# A nanobody against a bacterial DUF6883 domain

The target was a bacterial DUF6883 domain-containing protein, and the starting design was a 113-residue nanobody. All structures and outcomes here are model predictions, not experimental results.

Target sequence: MKIPNANKAVIDSEKLHNYILSPVHPVGRFKAAFFKKLGYSTNNWKVLEQDLRNQILSQNVNEVKLTRYGRKFIIKGFLRGPPKKTVQIVTVWAIIKGENIPRFITAYPGE

Starting design: DVQLVESGGGLVQPGGSLRLSCAASESVSRLLMRAWYRQGPGEQRELVAVIARSGWTNYADSVKGRFTISRDNAKNMVYLLMSNLRPEDTAVYYCNRENDGPWGQGTQVTVSS

Here is the predicted structure of the unmutated complex.
């Protein structure tokens, strides 16, 4: 099963630039070093956005969790970064109750 | 529904060791990154250590070399082995998954002579 409305997914620039790629965010910085080794930094956050859209959202959903705010989708998939290094990551997406568009929540190393 | 339960805290002298445990219910996905946070007196909760399913880890600078996070995916357990404890490690320790969610009660660690 693919995530619904993948082509309309929202990936907030703040989630990429100020959180997951940020070397100073109190939580996100723990993941930023991993993404830096894969070729992503705050300087090229738009490349990460494009790679998530093209490479991750096309893959099958591994788990769907019902929450009181909607649905959470967990996608474990392969991501090939700019230096052509491929790793597996886990991404988390949400569709809020009453909406039909996935929103990017977070990502981190997979297997 | 209680999803995450911390245990293993206590009173210990400086230089001592403790092993914290985090039991997760089956409703907590084993695909998620797991984490230990701590909150000292009058402080904001801070991230201490993270571990991915693969065993990939990262630590706050203040605990590197002293703390070790580990996980047992079969039992849905996460651990924090704390060594060479210092008074500034005194805090309530919480386990969680990567996002905000319901926090457990935590487990108190007190490092005092």
């Amino acid at each position: 099963m693919k995530i619904p409305n993948a082509n309309k997914a929202v990936i907030d620039s703040e989630k990429l630039h100020n959180y997951i790629l940020s070397p100073v965010h109190p939580v996100g910085r723990f993941k930023a070093a991993f993404f830096k080794k894969l070729g992503y930094s705050t300087n090229n956050w738009k490349v990460l956005e494009q790679d998530l859209r093209n490479q991750i959202l096309s893959q099958n959903v591994n788990e769907v969790k019902l929450t009181r705010y909607g649905r959470k989708f967990i996608i474990k998939g392969f991501l090939r970064g700019p230096p052509k290094k491929t790793v597996q990551i886990v991404t988390v997406w949400a569709i809020i109750k009453g909406e039909n568009i996935p929103r990017f929540i977070t990502a981190y190393p997979g297997e | 529904d209680v999803q995450l339960v911390e245990s293993g805290g206590g009173l210990v002298q400086p230089g001592g060791s403790l092993r914290l445990s985090c039991a997760a219910s089956e409703s907590v996905s084993r695909l998620l990154m797991r984490a230990w946070y701590r909150q000292g007196p009058g402080e904001q909760r801070e991230l201490v250590a993270v571990i991915a399913r693969s065993g990939w880890t990262n630590y706050a600078d203040s605990v590197k070399g002293r703390f070790t996070i580990s996980r047992d995916n079969a039992k849905n357990m996460v651990y924090l082995l704390m060594s060479n404890l210092r008074p500034e490690d005194t805090a309530v320790y919480y386990c969680n998954r990567e996002n905000d969610g319901p926090w457990g009660q935590g487990t108190q660690v007190t490092v005092s002579s």

Residues are numbered sequentially along each chain, not by an antibody scheme. In the starting model, the binder's CDR1 lay across the target's strands. Ser27 and Ser29 hydrogen-bonded to target Lys65 and Glu63, Leu31 and Leu32 met target Ile74, and Met33 rested against target Tyr108.

CDR2 reached the target's C-terminal residues, Pro109 to Glu111, where binder Arg53 formed a salt bridge. Binder Leu47, Val50 and Asn58 gathered around Phe30 on a target helix. Each step was compared with the parent sequence, meaning the best design up to that point.

## CDR1 and the target's strands

Step 1. L31F was predicted to render the binder far less potent. Binder Leu31 had nestled against target Glu63, Ile74 and Lys76, whereas the variant could not be placed reliably. A rigid aromatic ring may fit poorly in the space leucine filled.

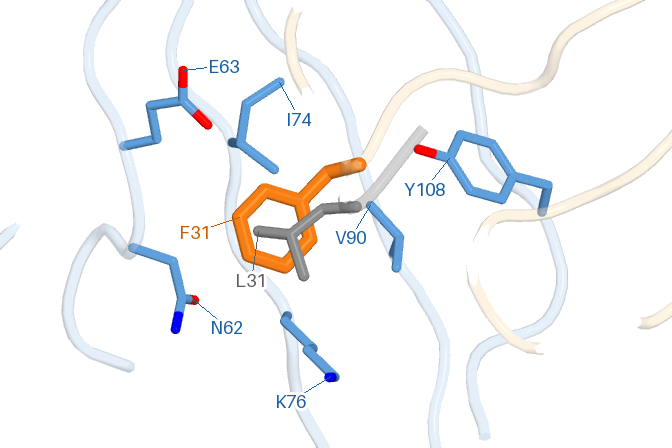
L31F near target Glu63, Ile74 and Lys76, with the old side chain gray, the new one orange and target residues blue. The close-ups each come from a single predicted structure, whose polar contacts are dashed; the text counts only contacts that most of the models share.

Step 2. Checked in silico, M33I with A52P looked like a major downgrade. Binder Met33 had held target Tyr108 through packing and a backbone hydrogen bond, and Ala52 had touched target Pro109. No dependable pose remained. Either a β-branched residue or a backbone-constraining proline could have disturbed this patch.

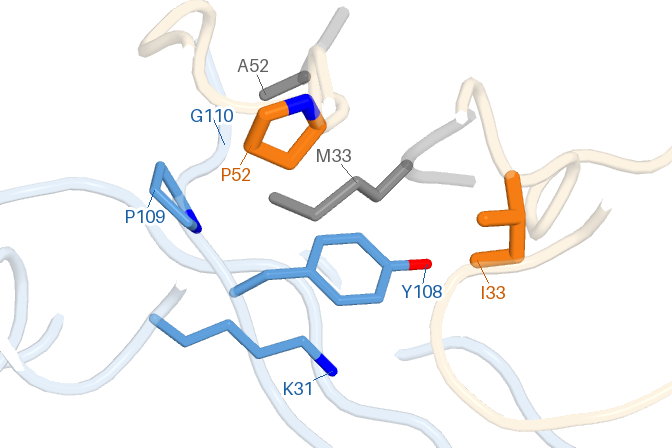
M33I and A52P, overlaid on the parent's pose, near target Tyr108 and Pro109.

Step 3. Computationally, the binder carrying L31R, L32V and N99V bound very unfavorably compared with the parent sequence, and its placement was uncertain. Both leucines had covered target Ile74, while Asn99 had only grazed the target. Adding charge and shortening a side chain may have spoiled that hydrophobic cover.

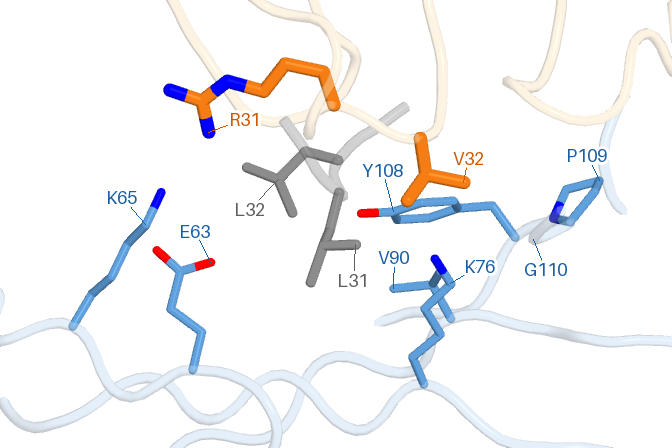
L31R and L32V near target Glu63, Lys65 and Lys76.

Step 4. When V28I, L32K and D100E were modeled, the complex was strongly destabilized and had no well-defined arrangement. Of the replaced residues, only Leu32 had made steady target contact, with Ile74. Lysine beside that nonpolar residue was a plausible cause, though it was not tested alone.

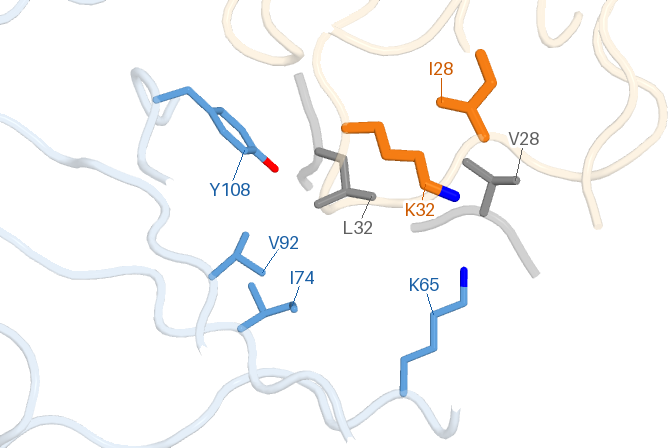
L32K and V28I near target Lys65, Ile74 and Val92.

Step 5. S29N with L31R was predicted to make the binder much less potent. Binder Ser29 had hydrogen-bonded to target Glu63, which Leu31 also touched. Arginine might in principle pair with that glutamate, but it would also bring positive charge near target Lys76, and no credible pose emerged.

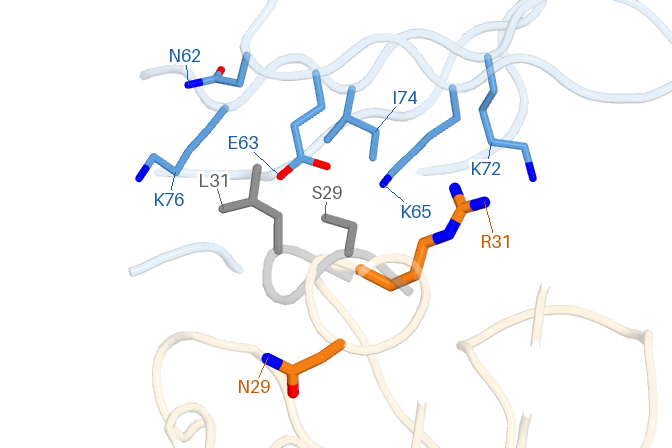
L31R and S29N, overlaid on the parent's pose, near target Glu63, Ile74 and Lys76.

Step 6. Checked in silico, L32Y with Y59L looked like an upgrade, and the pair entered the parent sequence. Binder Tyr32 kept leucine's contact with target Ile74, perhaps covering it with a broader face. Position 59 still only brushed target Phe30, but neighboring binder Ala60 now settled against that ring. Either substitution could have supplied the gain.

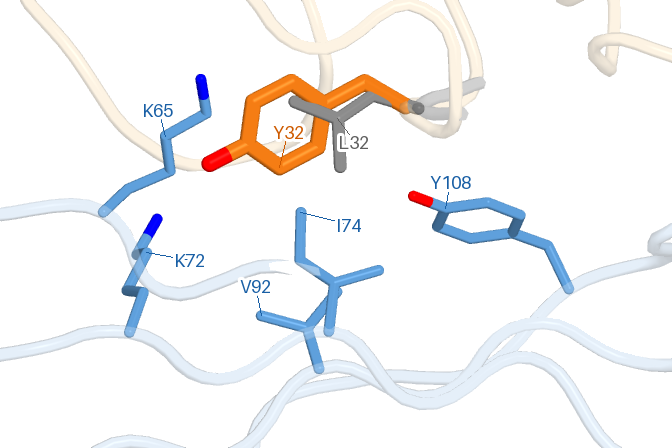
L32Y near target Lys72, Ile74 and Val92.

## CDR3 near target Tyr19 and Lys72

Step 7. Computationally, the binder carrying N99Q and G101E bound comparably to the parent sequence, which was retained. Binder Asn99 had been hydrogen-bonding to target Tyr19. Gln99 instead bonded to target Lys72 and touched Thr106, while Glu101, replacing a glycine with no steady contact, formed a salt bridge with Lys72. These polar gains may merely have offset the loss.

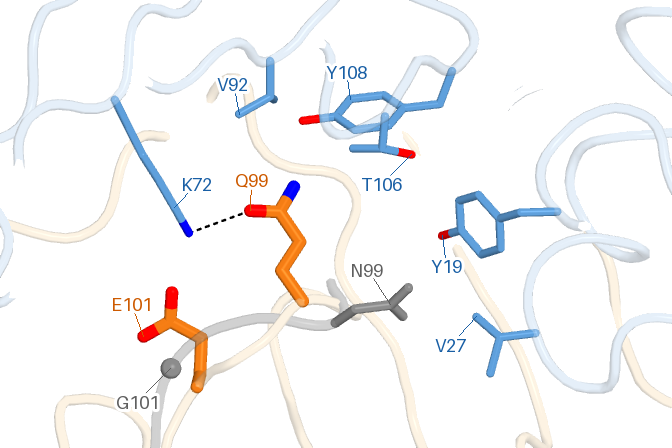
N99Q and G101E near target Tyr19, Lys72 and Thr106.

Step 8. When N99Q was modeled alone, the stability of the complex was essentially unaffected, and the parent stayed. The hydrogen bond to target Tyr19 disappeared and Gln99 found no lasting partner, suggesting that the bond had contributed little.

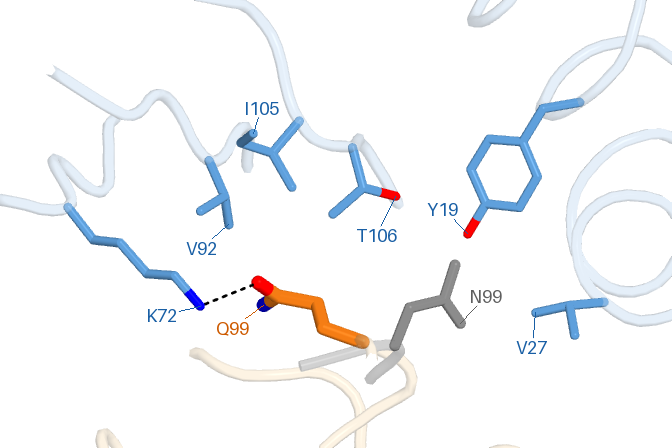
N99Q near target Tyr19, Lys72 and Thr106.

## Around target Phe30, Ile74 and Tyr108

Step 9. L31V, W56F and L59D together were predicted to render the binder far less potent, with no reliable pose. In the parent, Leu31 touched target Glu63 and Ile74 and made a backbone hydrogen bond to Tyr108, while Trp56 spanned target Phe34 and Pro109. Smaller side chains may have left gaps, and Asp59 would put a charge near target Phe30.

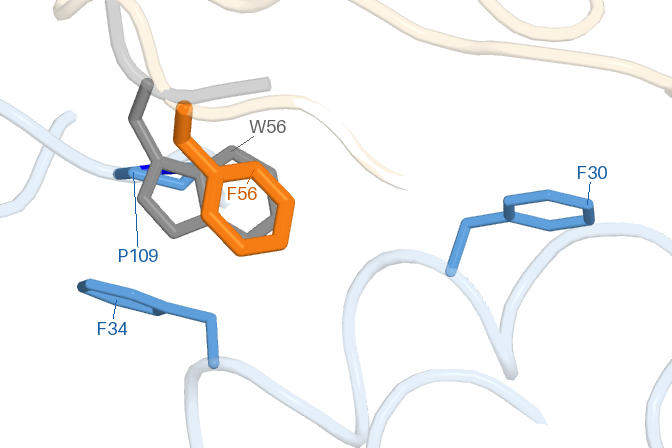
W56F near target Phe30, Phe34 and Pro109.

Step 10. Checked in silico, N58Q with E98Q looked like a steep downgrade, and the docking became uncertain. Binder Asn58 had lain against target Phe30 and hydrogen-bonded to its backbone, a geometry that a longer amide might miss. Glu98 had only skimmed target Thr106 and Tyr108, but losing its charge could also have mattered.

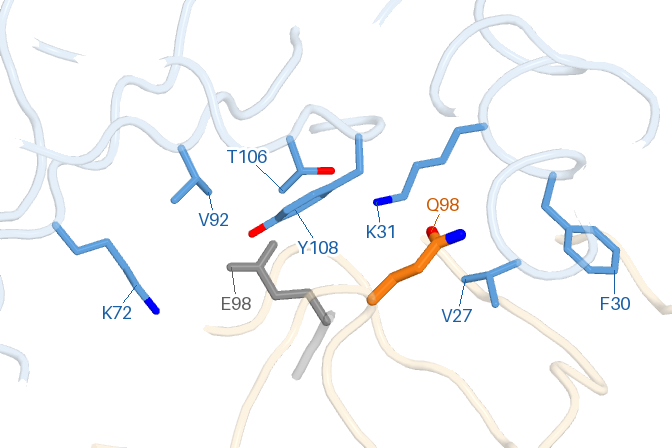
E98Q near target Thr106 and Tyr108.

Step 11. Computationally, the binder carrying L31K, A52T and N99L bound far less favorably than the parent sequence and could not be positioned with confidence. The substitutions put charge beside target Ile74, added bulk beside Pro109 and removed the amide that bonded to Tyr19. Step 8 made that last loss the least likely explanation.

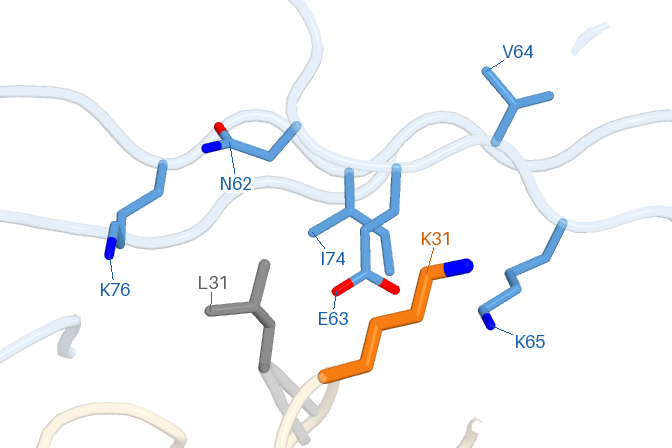
L31K, overlaid on the parent's pose, near target Glu63, Ile74 and Lys76.

Step 12. When Y32G was modeled, the complex was severely destabilized and no trustworthy pose was found. Glycine removed the ring that had covered target Ile74 and probably loosened CDR1. This single substitution suggested that position 32 needed a substantial side chain.

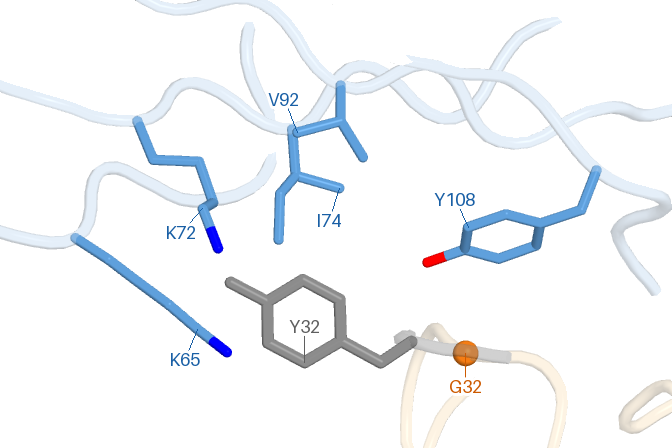
Y32G near target Ile74 and Val92.

Step 13. L31V, M33P and N99T were predicted to leave the binder much less potent, without a settled binding mode. Binder Met33 had touched target Lys31 and Tyr108, and both it and Leu31 had made backbone hydrogen bonds to Tyr108. Proline lacks a backbone NH and could disrupt that pairing, although the shorter Val31 or the change near target Tyr19 may have contributed.

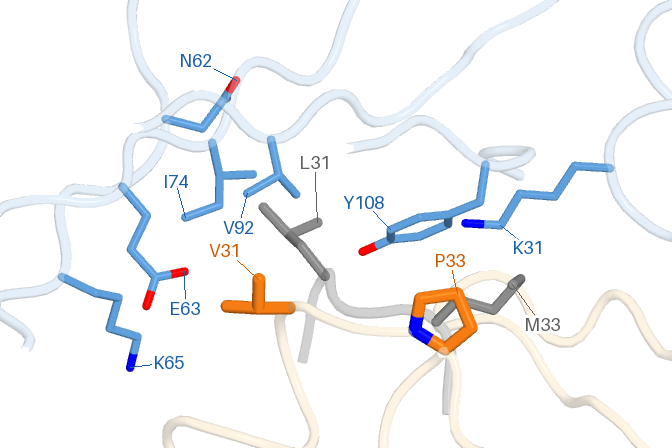
L31V and M33P near target Lys31, Ile74 and Tyr108.

Step 14. Checked in silico, M33Y looked like a downgrade. Tyr33 still touched target Lys31 and Tyr108 and also reached Pro109, but lacked methionine's backbone hydrogen bond. Binder Arg30 gained a salt bridge with target Glu63, and Tyr32 met target Lys76. However, binder Ser27 lost its bond to target Lys65, and Leu31 left Glu63 and Ile74. The ring seemed to have shifted CDR1 at a net cost.

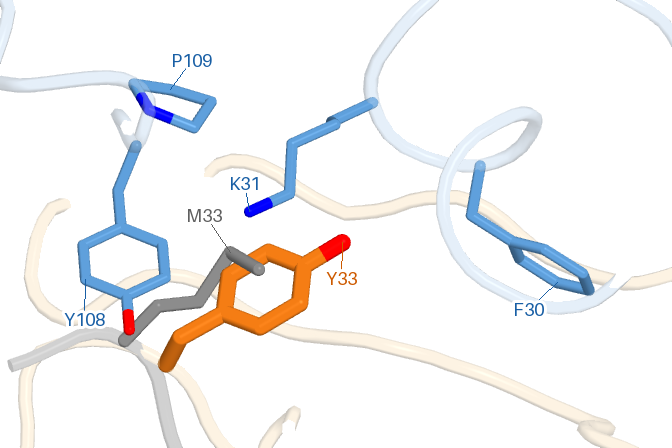
M33Y near target Lys31, Tyr108 and Pro109.

## CDR2, CDR3 and the target's loops

Step 15. Computationally, the binder carrying G101E alone bound about as well as the parent sequence and did not replace it. Neither glycine nor glutamate made steady target contact, so the salt bridge of step 7 did not appear with this substitution by itself.

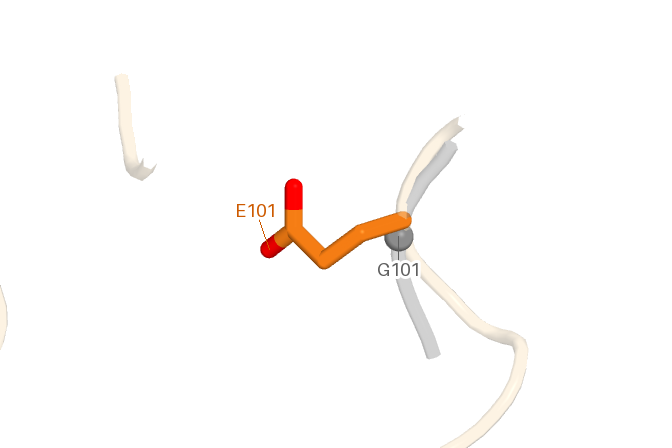
G101E, with no target residue close enough to be drawn.

Step 16. When A52M was modeled, the complex was greatly destabilized and its geometry became unreliable. Binder Ala52 had sat directly against target Pro109, probably leaving too little room for methionine. Crowding would also fit the proline and threonine variants, though those carried other substitutions.

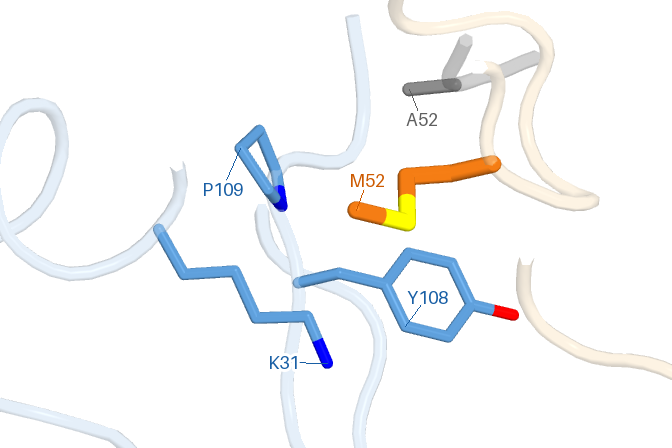
A52M near target Lys31, Tyr108 and Pro109.

Step 17. N99Q, G101E and P102D together were predicted to render the binder more potent, and all were carried forward. Asp102 formed a salt bridge with target Arg68, where proline had made no steady contact. Glu101 paired with target Lys72 as binder Asp100 let go of it, and Gln99 traded the Tyr19 hydrogen bond for glancing contacts. Since step 7 differed only in lacking P102D, that substitution appeared to supply the gain in this background.

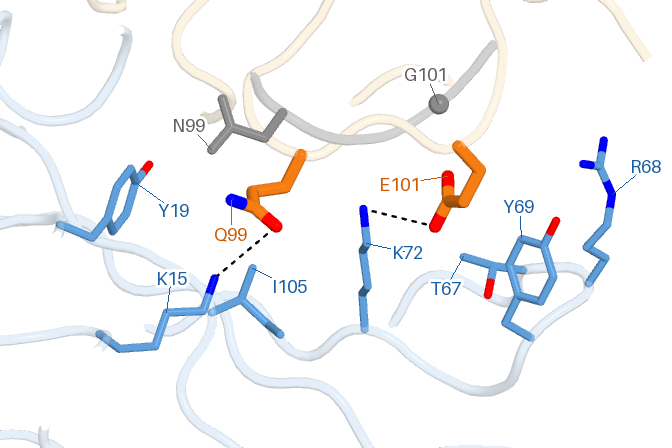
N99Q and G101E near target Tyr19, Arg68 and Lys72.

Step 18. Checked in silico, S54G looked like an upgrade and joined the parent sequence. Binder Ser54 had hydrogen-bonded to the backbone of target Gly110 and touched Glu111. Gly54 instead bonded to Gly110 backbone to backbone, perhaps because glycine let the turn approach more comfortably. The salt bridge between binder Glu101 and target Lys72 vanished, suggesting that it was dispensable.

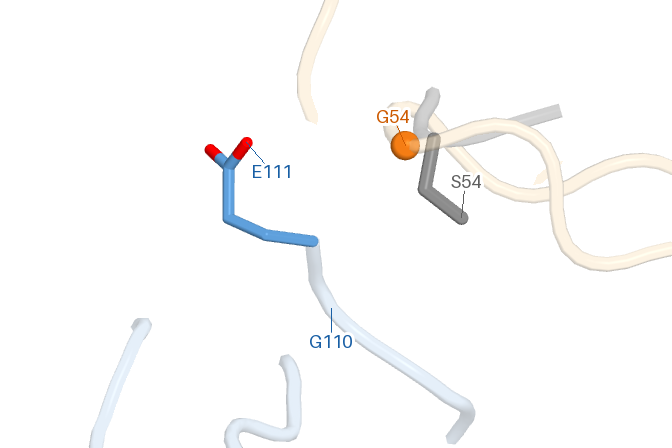
S54G near target Gly110 and Glu111.

Step 19. Computationally, the binder carrying M33A, L59F and E98Y bound much worse than the parent sequence, with no convincing pose. Alanine removed most of the side chain that had met target Lys31 and Tyr108. Aromatic rings replaced Glu98, by then resting against target Thr106, and Leu59, at the fringe of target Phe30. Lost packing and new crowding were both possible causes.

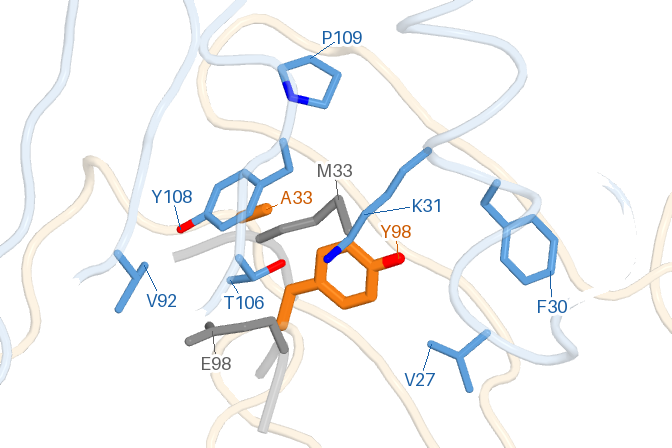
E98Y and M33A near target Lys31, Thr106 and Tyr108.

## The resulting interface

The best design came from step 18 and carried L32Y, S54G, Y59L, N99Q, G101E and P102D. It was predicted to bind far better than the starting design, with a confidently modeled interface.

Final design: DVQLVESGGGLVQPGGSLRLSCAASESVSRLYMRAWYRQGPGEQRELVAVIARGGWTNLADSVKGRFTISRDNAKNMVYLLMSNLRPEDTAVYYCNREQDEDWGQGTQVTVSS

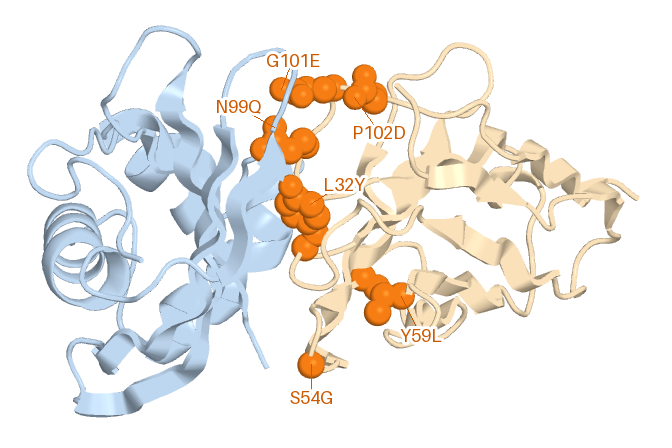
The whole final complex, with the target pale blue, the binder pale orange and side chains that differ from the start as orange spheres.

## What this target wants

The predictions favored a closely fitted CDR1: leucine at binder position 31 and a substantial side chain such as tyrosine at 32, both against target Ile74. Flexible methionine suited position 33, with backbone hydrogen bonds from 31 and 33 to target Tyr108. Binder Ser27 and Ser29 added bonds to target Lys65 and Glu63.

In CDR2, they favored small residues, with alanine at 52 against target Pro109 and glycine at 54 beside target Gly110. The best model also kept binder Trp56 against target Phe34 and Pro109, Arg53 paired with target Glu111, and Leu47, Val50, Asn58 and Ala60 around target Phe30, though none was tested alone. In CDR3, aspartate at 102 facing target Arg68 was favored, while the substitutions at 99 and 101 did little without it.

The predictions argued most directly against phenylalanine at binder position 31, glycine at 32, tyrosine at 33 and methionine at 52. Positive charge at 31 or 32 and proline at 33 or 52 also fared badly, but only in combination with other substitutions.